User: What is the target, and where does the binder sit on it?

Target sequence: MSDIYPFLAVDDVDAAVEFYAQAFGAIEEGERVRAPDGPQVAVLSIAGNRLGVATEAPELGTPSPQTLGATTVRISLDVDDPDTVAAQAVAAGAREMFPVADQPYGMRQGRVVDPFGHHWLIGRHL

Starting minibinder, 66 residues: MKKVTREALEALAREFAKVIERAMERGDKALAAFYVHGYLNIAANGSNKKVQEEGKKFLKKLREMQ

Folding the sequences together gives this model.
């Protein structure tokens, strides 16, 4: 069986783990891996789906979107109640880019930008 | 600007090795696989032969787990 999951680059792994827990109910799996006074890697689960969070390394081609000023991806998070989840993300520190609404393509969906510059599409199929 | 991160990546690889070994000692294959992938993709990024060879050993051990 094949699986795919992203490693998100952020400027502050401690802050990111806390944000994703508050916003999306993320659970940290295993031990945080960190070099002394250096980079960290955390592995999280959101609704049973794995993602990594790692200290950005702009010099090696992995800036955070916040540092880069752009992102090349949007992360789609399908949940039962996108209104509540988007509100939780904003309360945790995300910025609402587009409010959750019924969209012409058959989803109730909105878009938030987290404090590290990652974009989340929060929705469910109608 | 970029050269500072080599020592940090080697230190990170050393920390990954510790958590890999603990996960394997507990028989937790799923967790060990997480850490081995992190080792290879985050810490061993680049051409460090010593770290790459250690990564091959971890992959072999992972395949041998029940």
């Amino acid at each position: 069986m094949s699986d795919i999951y992203p490693f998100l680059a952020v400027d502050d792994v401690d802050a990111a783990v806390e944000f994703y827990a508050q916003a999306f109910g993320a659970i940290e799996e295993g031990e945080r891996v960190r070099a002394p006074d250096g980079p960290q890697v955390a592995v999280l689960s959101i609704a049973g789906n794995r993602l990594g969070v790692a200290t950005e390394a702009p010099e090696l081609g992995t800036p955070s979107p916040q540092t880069l000023g752009a992102t090349t991806v949007r992360i789609s998070l399908d949940v039962d109640d996108p209104d509540t989840v988007a509100a939780q993300a904003v309360a945790a520190g995300a910025r609402e880019m587009f409010p959750v609404a019924d969209q012409p393509y058959g989803m109730r969906q909105g878009r938030v930008v987290d404090p590290f510059g990652h974009h989340w599409l929060i929705g469910r199929h109608l | 600007m970029k050269k500072v991160t080599r020592e940090a990546l080697e230190a990170l690889a050393r920390e990954f090795a510790k958590v890999i070994e603990r996960a394997m000692e507990r028989g937790d294959k799923a967790l060990a696989a997480f850490y081995v992938h992190g080792y290879l993709n985050i810490a061993a990024n680049g051409s460090n032969k010593k770290v790459q060879e250690e990564g091959k050993k971890f992959l072999k051990k992972l395949r041998e787990m029940q």

Reply: The target is a bacterial VOC family protein. The site spans several strands and neighbouring loops, mixing hydrophobic residues such as Phe7, Val33, Val41 and Val43 with charged ones such as Glu31, Arg50 and Glu59. Two binder helices lie against it. All structures and outcomes here are computed, and only experiments could confirm them.

User: What happens with E15Y and I42M?

Reply: Computed binding goes down. In the starting binder, Glu15 on helix 1 rests against target Arg34, and Ile42 on helix 2 meets target Phe7, Val41 and Ala54. This candidate has no reliable pose and neither change is isolated, so the cause is unclear. The starting design remains the current lead.

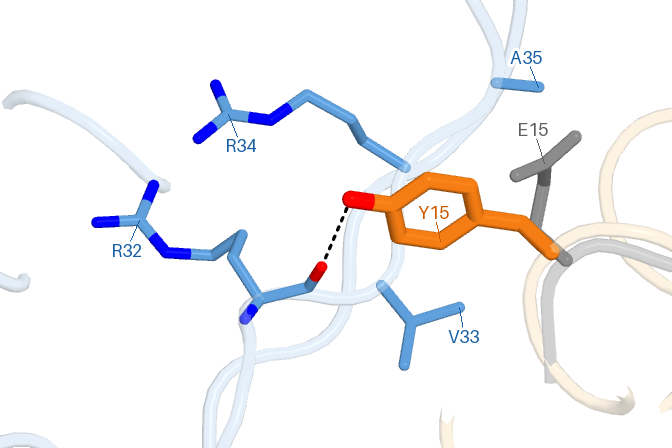
E15Y near target Arg32, Val33, Arg34 and Ala35, with the old side chain gray, the new one orange and target residues blue. In every panel, a dashed line is a polar contact in that particular model; the text follows the consensus of the predictions, so the two can differ.

User: And K2R with T5H?

Reply: Computed binding holds level, so neither is kept. In the binder's opening loop, position 2 makes no lasting contact either way. His5 hydrogen-bonds to target Glu59, which threonine only grazes, but binder Ile42 loses target Val41. An extra hydrogen bond need not bring a net gain.

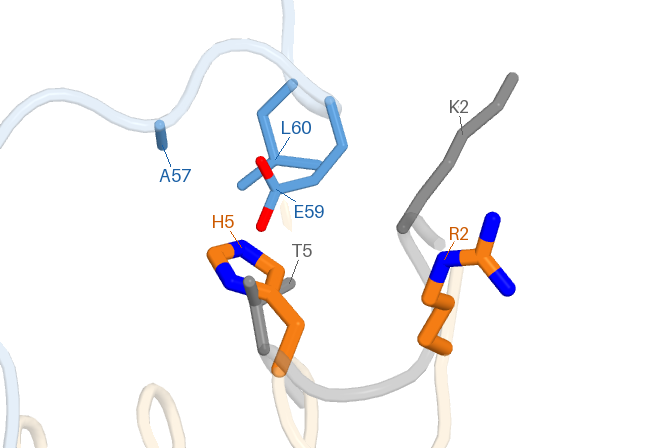
T5H and K2R, with target Ala57, Glu59 and Leu60.

User: What does G38L do?

Reply: It leaves computed binding about the same and is set aside. Gly38 on helix 2 only brushes target Phe7. Leucine offers more hydrophobic surface, but this candidate's placement is too uncertain to say what it touches.

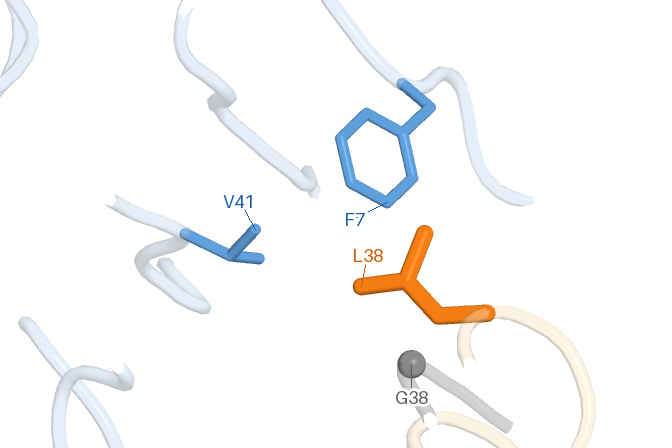
G38L beside target Phe7 and Val41.

User: How about M1F and E15M?

Reply: Computed binding goes down. Binder Met1 has no stable contact to lose, while methionine at 15 removes a negative charge near target Arg34. That might matter, but the pose is unresolved and either change could be responsible.

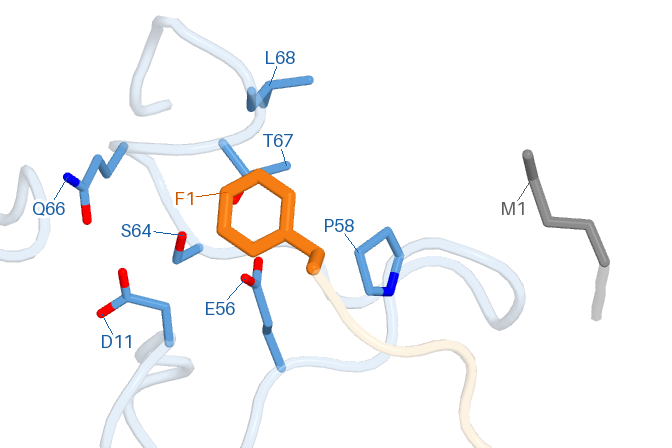
M1F laid onto the earlier design's pose, near target residues including Asp11, Glu56 and Pro58.

User: And E15W with L31T?

Reply: This pair also sends computed binding down. A bulky ring replaces the glutamate beside target Arg34, and a polar side chain replaces Leu31 on helix 2, which has no regular target partner at this stage. No dependable pose emerges to explain the loss.

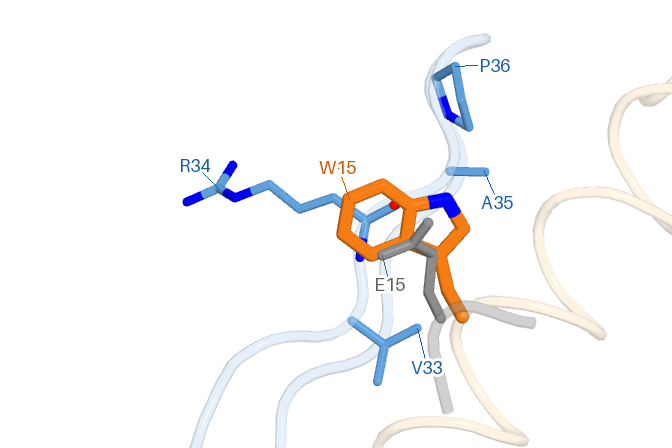
E15W with target Val33, Arg34, Ala35 and Pro36.

User: What about A30S?

Reply: Computed binding goes up, and this candidate becomes the current lead. Ala30 on helix 2 makes no lasting contact, whereas Ser30 hydrogen-bonds to target Arg50, with a backbone hydrogen bond as well. A small hydroxyl suits arginine's hydrogen-bond donors, which probably explains the gain. Binder Leu31 also reaches target Val43, while binder Ile42 loses target Phe7 and Val41.

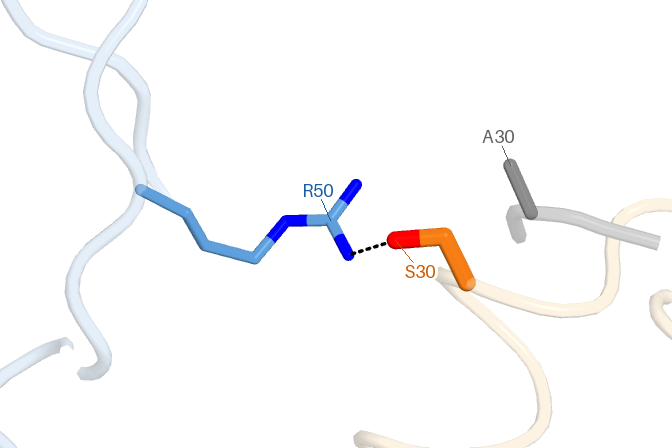
A30S beside target Arg50.

User: How does V19E fare?

Reply: Computed binding goes down sharply. Val19 on helix 1 lies against target Glu31 and Val33. The candidate cannot be placed reliably, but a carboxylate here would plausibly repel that glutamate and make a poor partner for the valine.

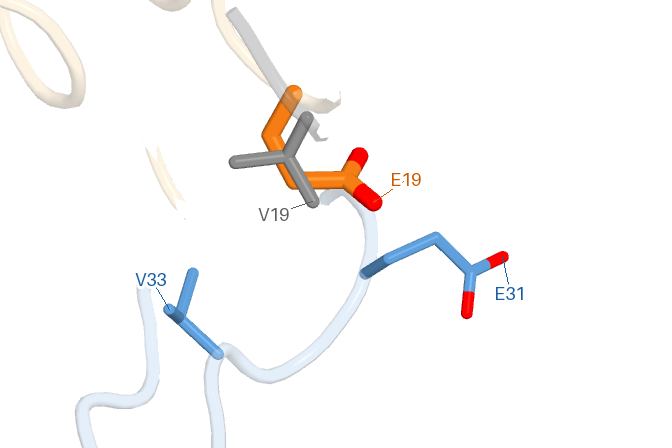
V19E with target Glu31 and Val33.

User: And V19W with N45L?

Reply: Again computed binding goes far down, with no trustworthy pose. Tryptophan may be too large for valine's place against target Glu31 and Val33. However, Asn45 on helix 2 touches target Leu60, so replacing it could contribute too.

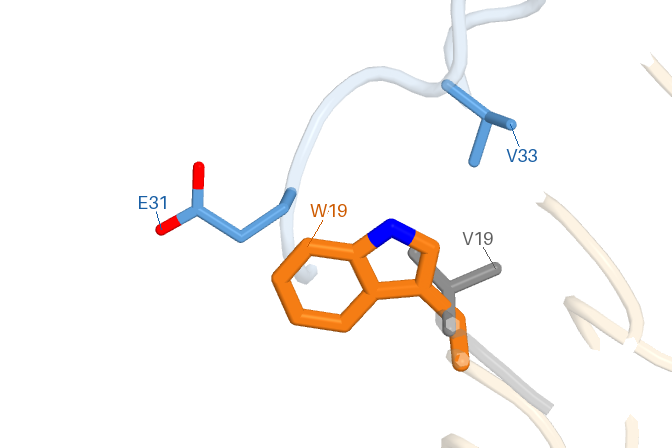
V19W with target Glu31 and Val33.

User: What do K3N and E15I give?

Reply: They take computed binding down steeply. In the current lead, Lys3 only skims target Glu59, and Glu15 skims target Val33 and Arg34. Such light contacts do not explain so large a loss, and the new pose is uncertain.

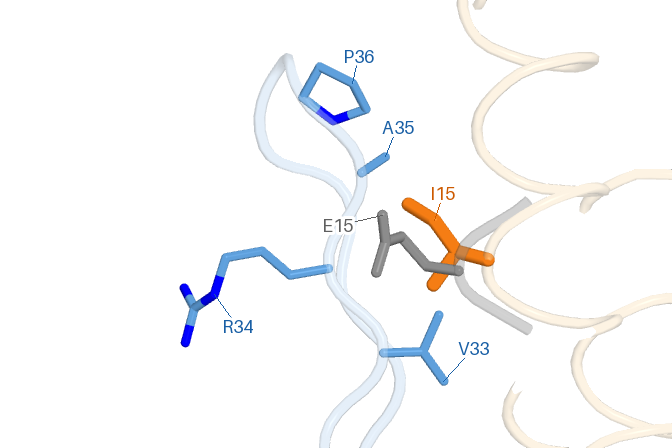
E15I near target Val33, Arg34, Ala35 and Pro36.

User: How about A8M with F16W?

Reply: Computed binding is essentially unchanged, and the current lead stays. Both larger helix 1 side chains keep their predecessors' partners: target Pro39 for Met8, and target Val33 and Val41 for Trp16. Binder Lys3 gains contact with target Glu59, while binder Tyr35 loses target Val33. The added bulk seems merely tolerated.

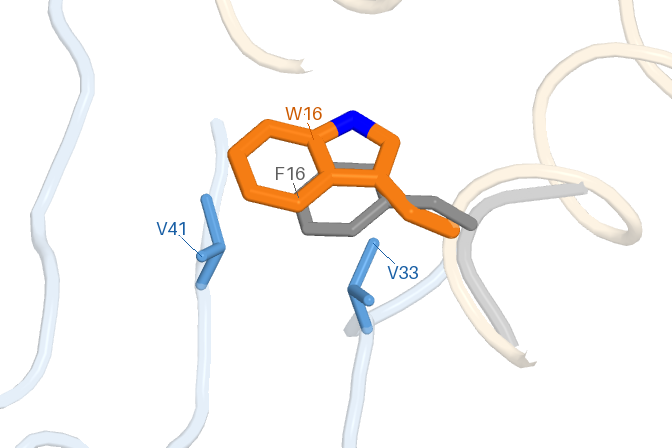
F16W beside target Val33 and Val41.

User: And V4T?

Reply: Computed binding stays about level, so valine is retained. In the opening loop, Val4 touches target Ala57, a contact the more polar threonine lacks. Binder Lys2 and Thr5 gain hydrogen bonds to target Glu59, perhaps compensating.

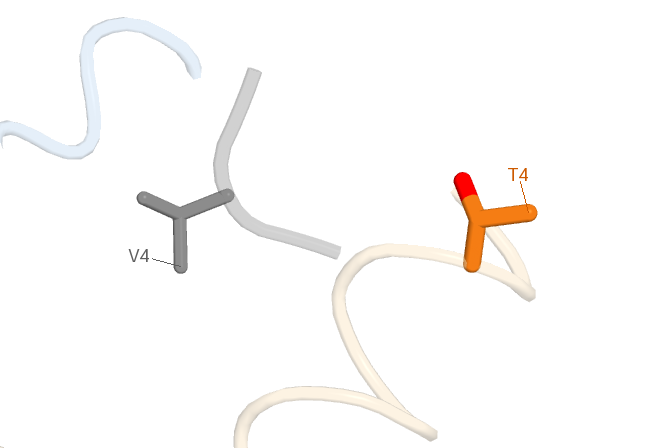
V4T, with the old binder laid onto the new pose.

User: What happens with V19E and F34L?

Reply: Computed binding goes down, and the pose is unreliable. Besides putting a charge by target Glu31 and Val33, this candidate replaces Phe34 on helix 2, which contacts target Tyr5, Phe7, Val43, Arg50, Leu51 and Gly52. Since V19E alone does more damage, the loss is no evidence against leucine.

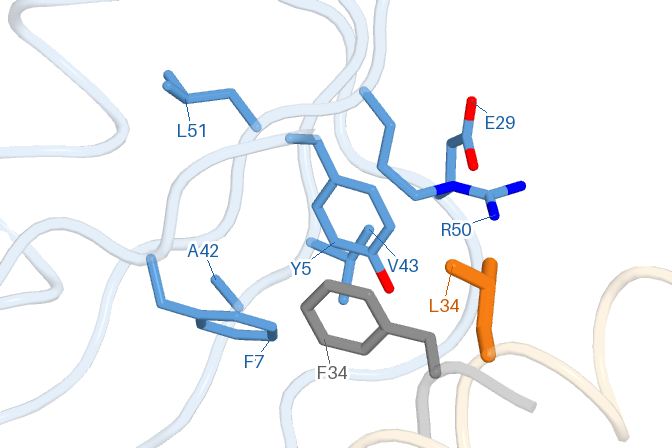
F34L among target residues including Tyr5, Phe7, Val43 and Arg50.

User: And A8M with F34V?

Reply: Computed binding goes up, and both join the current lead. Met8 keeps the contact with target Pro39, while Val34 retains target Tyr5, Val43 and Arg50 from phenylalanine's wider reach. Binder Lys3 gains target Glu59 and binder Ile42 regains target Val41, though binder Leu31 loses target Val43. A smaller hydrophobe may let helix 2 settle better, but neither change is tested alone.

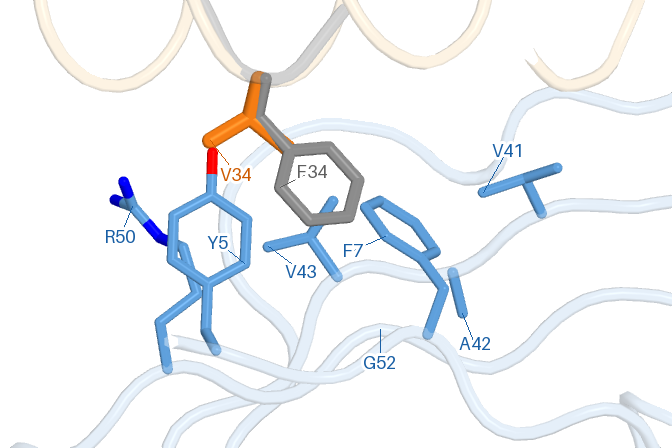
F34V among target residues including Tyr5, Phe7, Val41, Val43 and Arg50.

User: What about A11M and R22S?

Reply: Together they bring computed binding down. On helix 1, position 11 hardly reaches target Ala35 and Pro36 with either side chain. Binder Arg22 forms a salt bridge with target Glu31 that short, neutral serine cannot replace, making this the likelier cause.

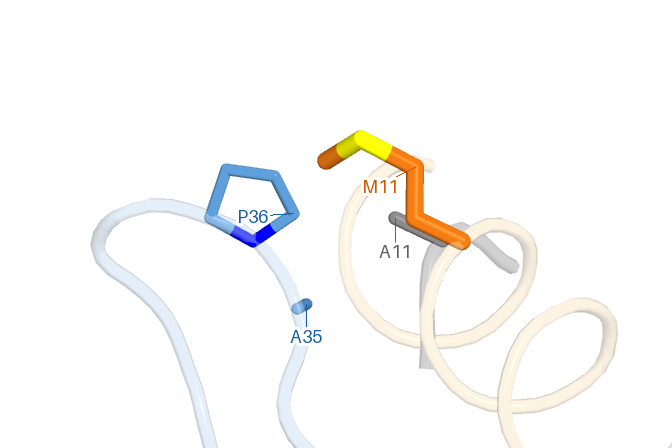
A11M near target Ala35 and Pro36.

User: How do M1S and A33S fare?

Reply: With these, computed binding goes up, and both are carried forward. At the binder's tip, Met1's contact with target Asp11 gives way to a hydrogen bond from Ser1 to target Glu56. Position 33 on helix 2 has no consistent contact before or after. Serine may suit the acidic surroundings of the tip, though A33S could act indirectly.

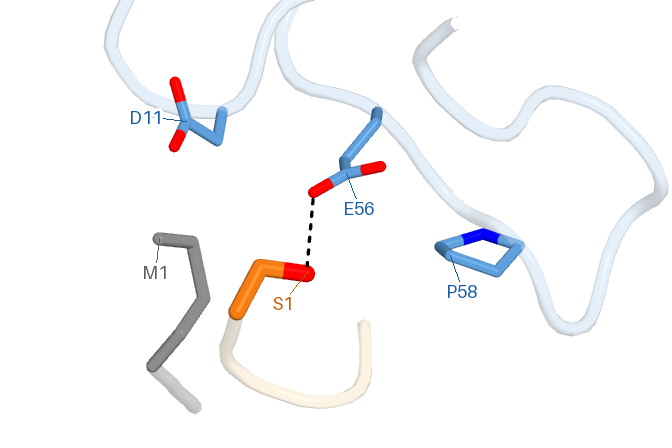
M1S with target Asp11, Glu56 and Pro58.

User: And V4R with A11V?

Reply: Computed binding goes down. Binder Val4 rests on target Ala57 and makes a backbone hydrogen bond to target Glu59. Arginine keeps neither, and binder Ser1 loses its bond to target Glu56. Binder Val11 now meets target Ala35, and binder Lys2 and Thr5 engage target Glu59, but these gains apparently fail to cover the losses.

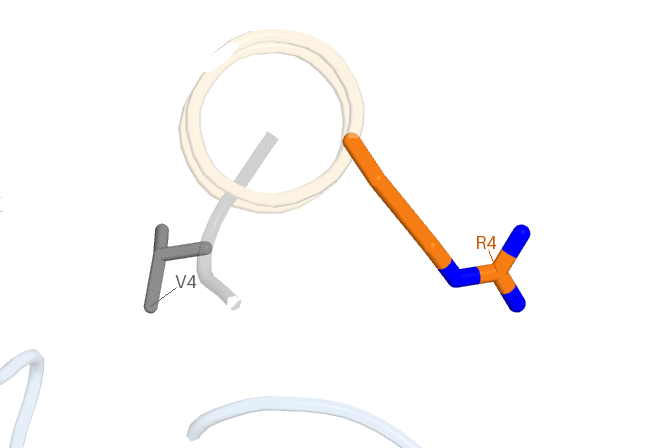
V4R, with the old binder superposed on the new pose.

User: What do R6K and Y39I do?

Reply: They move computed binding up, and both are kept. Neither position 6 on helix 1 nor position 39 on helix 2 holds a target contact before or after, so the contacts do not explain it. An effect on the binder's own fold is possible.

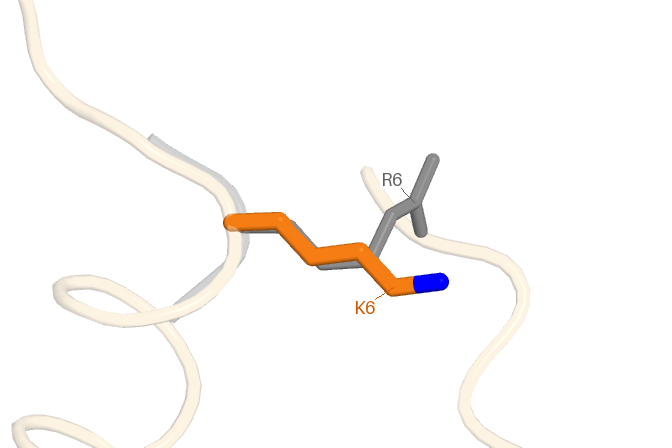
A close view of R6K on the binder.

User: Which design comes out best overall?

Reply: That last candidate, whose predicted binding is far above the start's and whose interface is modelled confidently. It carries M1S, R6K, A8M, A30S, A33S, F34V and Y39I.

Final sequence: SKKVTKEMLEALAREFAKVIERAMERGDKSLASVYVHGILNIAANGSNKKVQEEGKKFLKKLREMQ

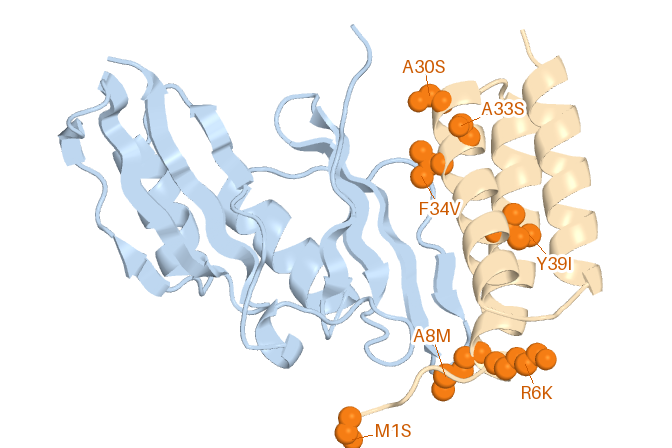
The final complex, with the target pale blue, the binder pale orange and side chains that differ from the start as orange spheres.

User: What does this target want from a binder?

Reply: The predictions favor a hydrophobic face supported by polar contacts. On helix 1, Met8 and Leu12 cover target Pro39, while the binder's Leu12, aromatic Phe16 and compact Val19 gather around target Val33. Binder Arg22 supplies a positive charge for target Glu31.

On helix 2, they favor a small hydrogen-bonding side chain at 30 for target Arg50, the only gain traced to a single change. Hydrophobic Leu31 meets target Val43, and Val34 ends up against target Phe7 and Arg50. Binder Tyr35 touches target Val33 and hydrogen-bonds to the backbone of target Glu31, while binder Asn45 rests on target Leu60. In the opening loop, Lys3 and Val4 hold target Glu59 and Ala57.

The clearest thing to avoid is a negative charge at binder position 19. With less certainty, because these changes come in pairs, the predictions also disfavor a bulky ring at 19, arginine at 4, loss of the Arg22 salt bridge, and hydrophobic or aromatic replacements for Glu15.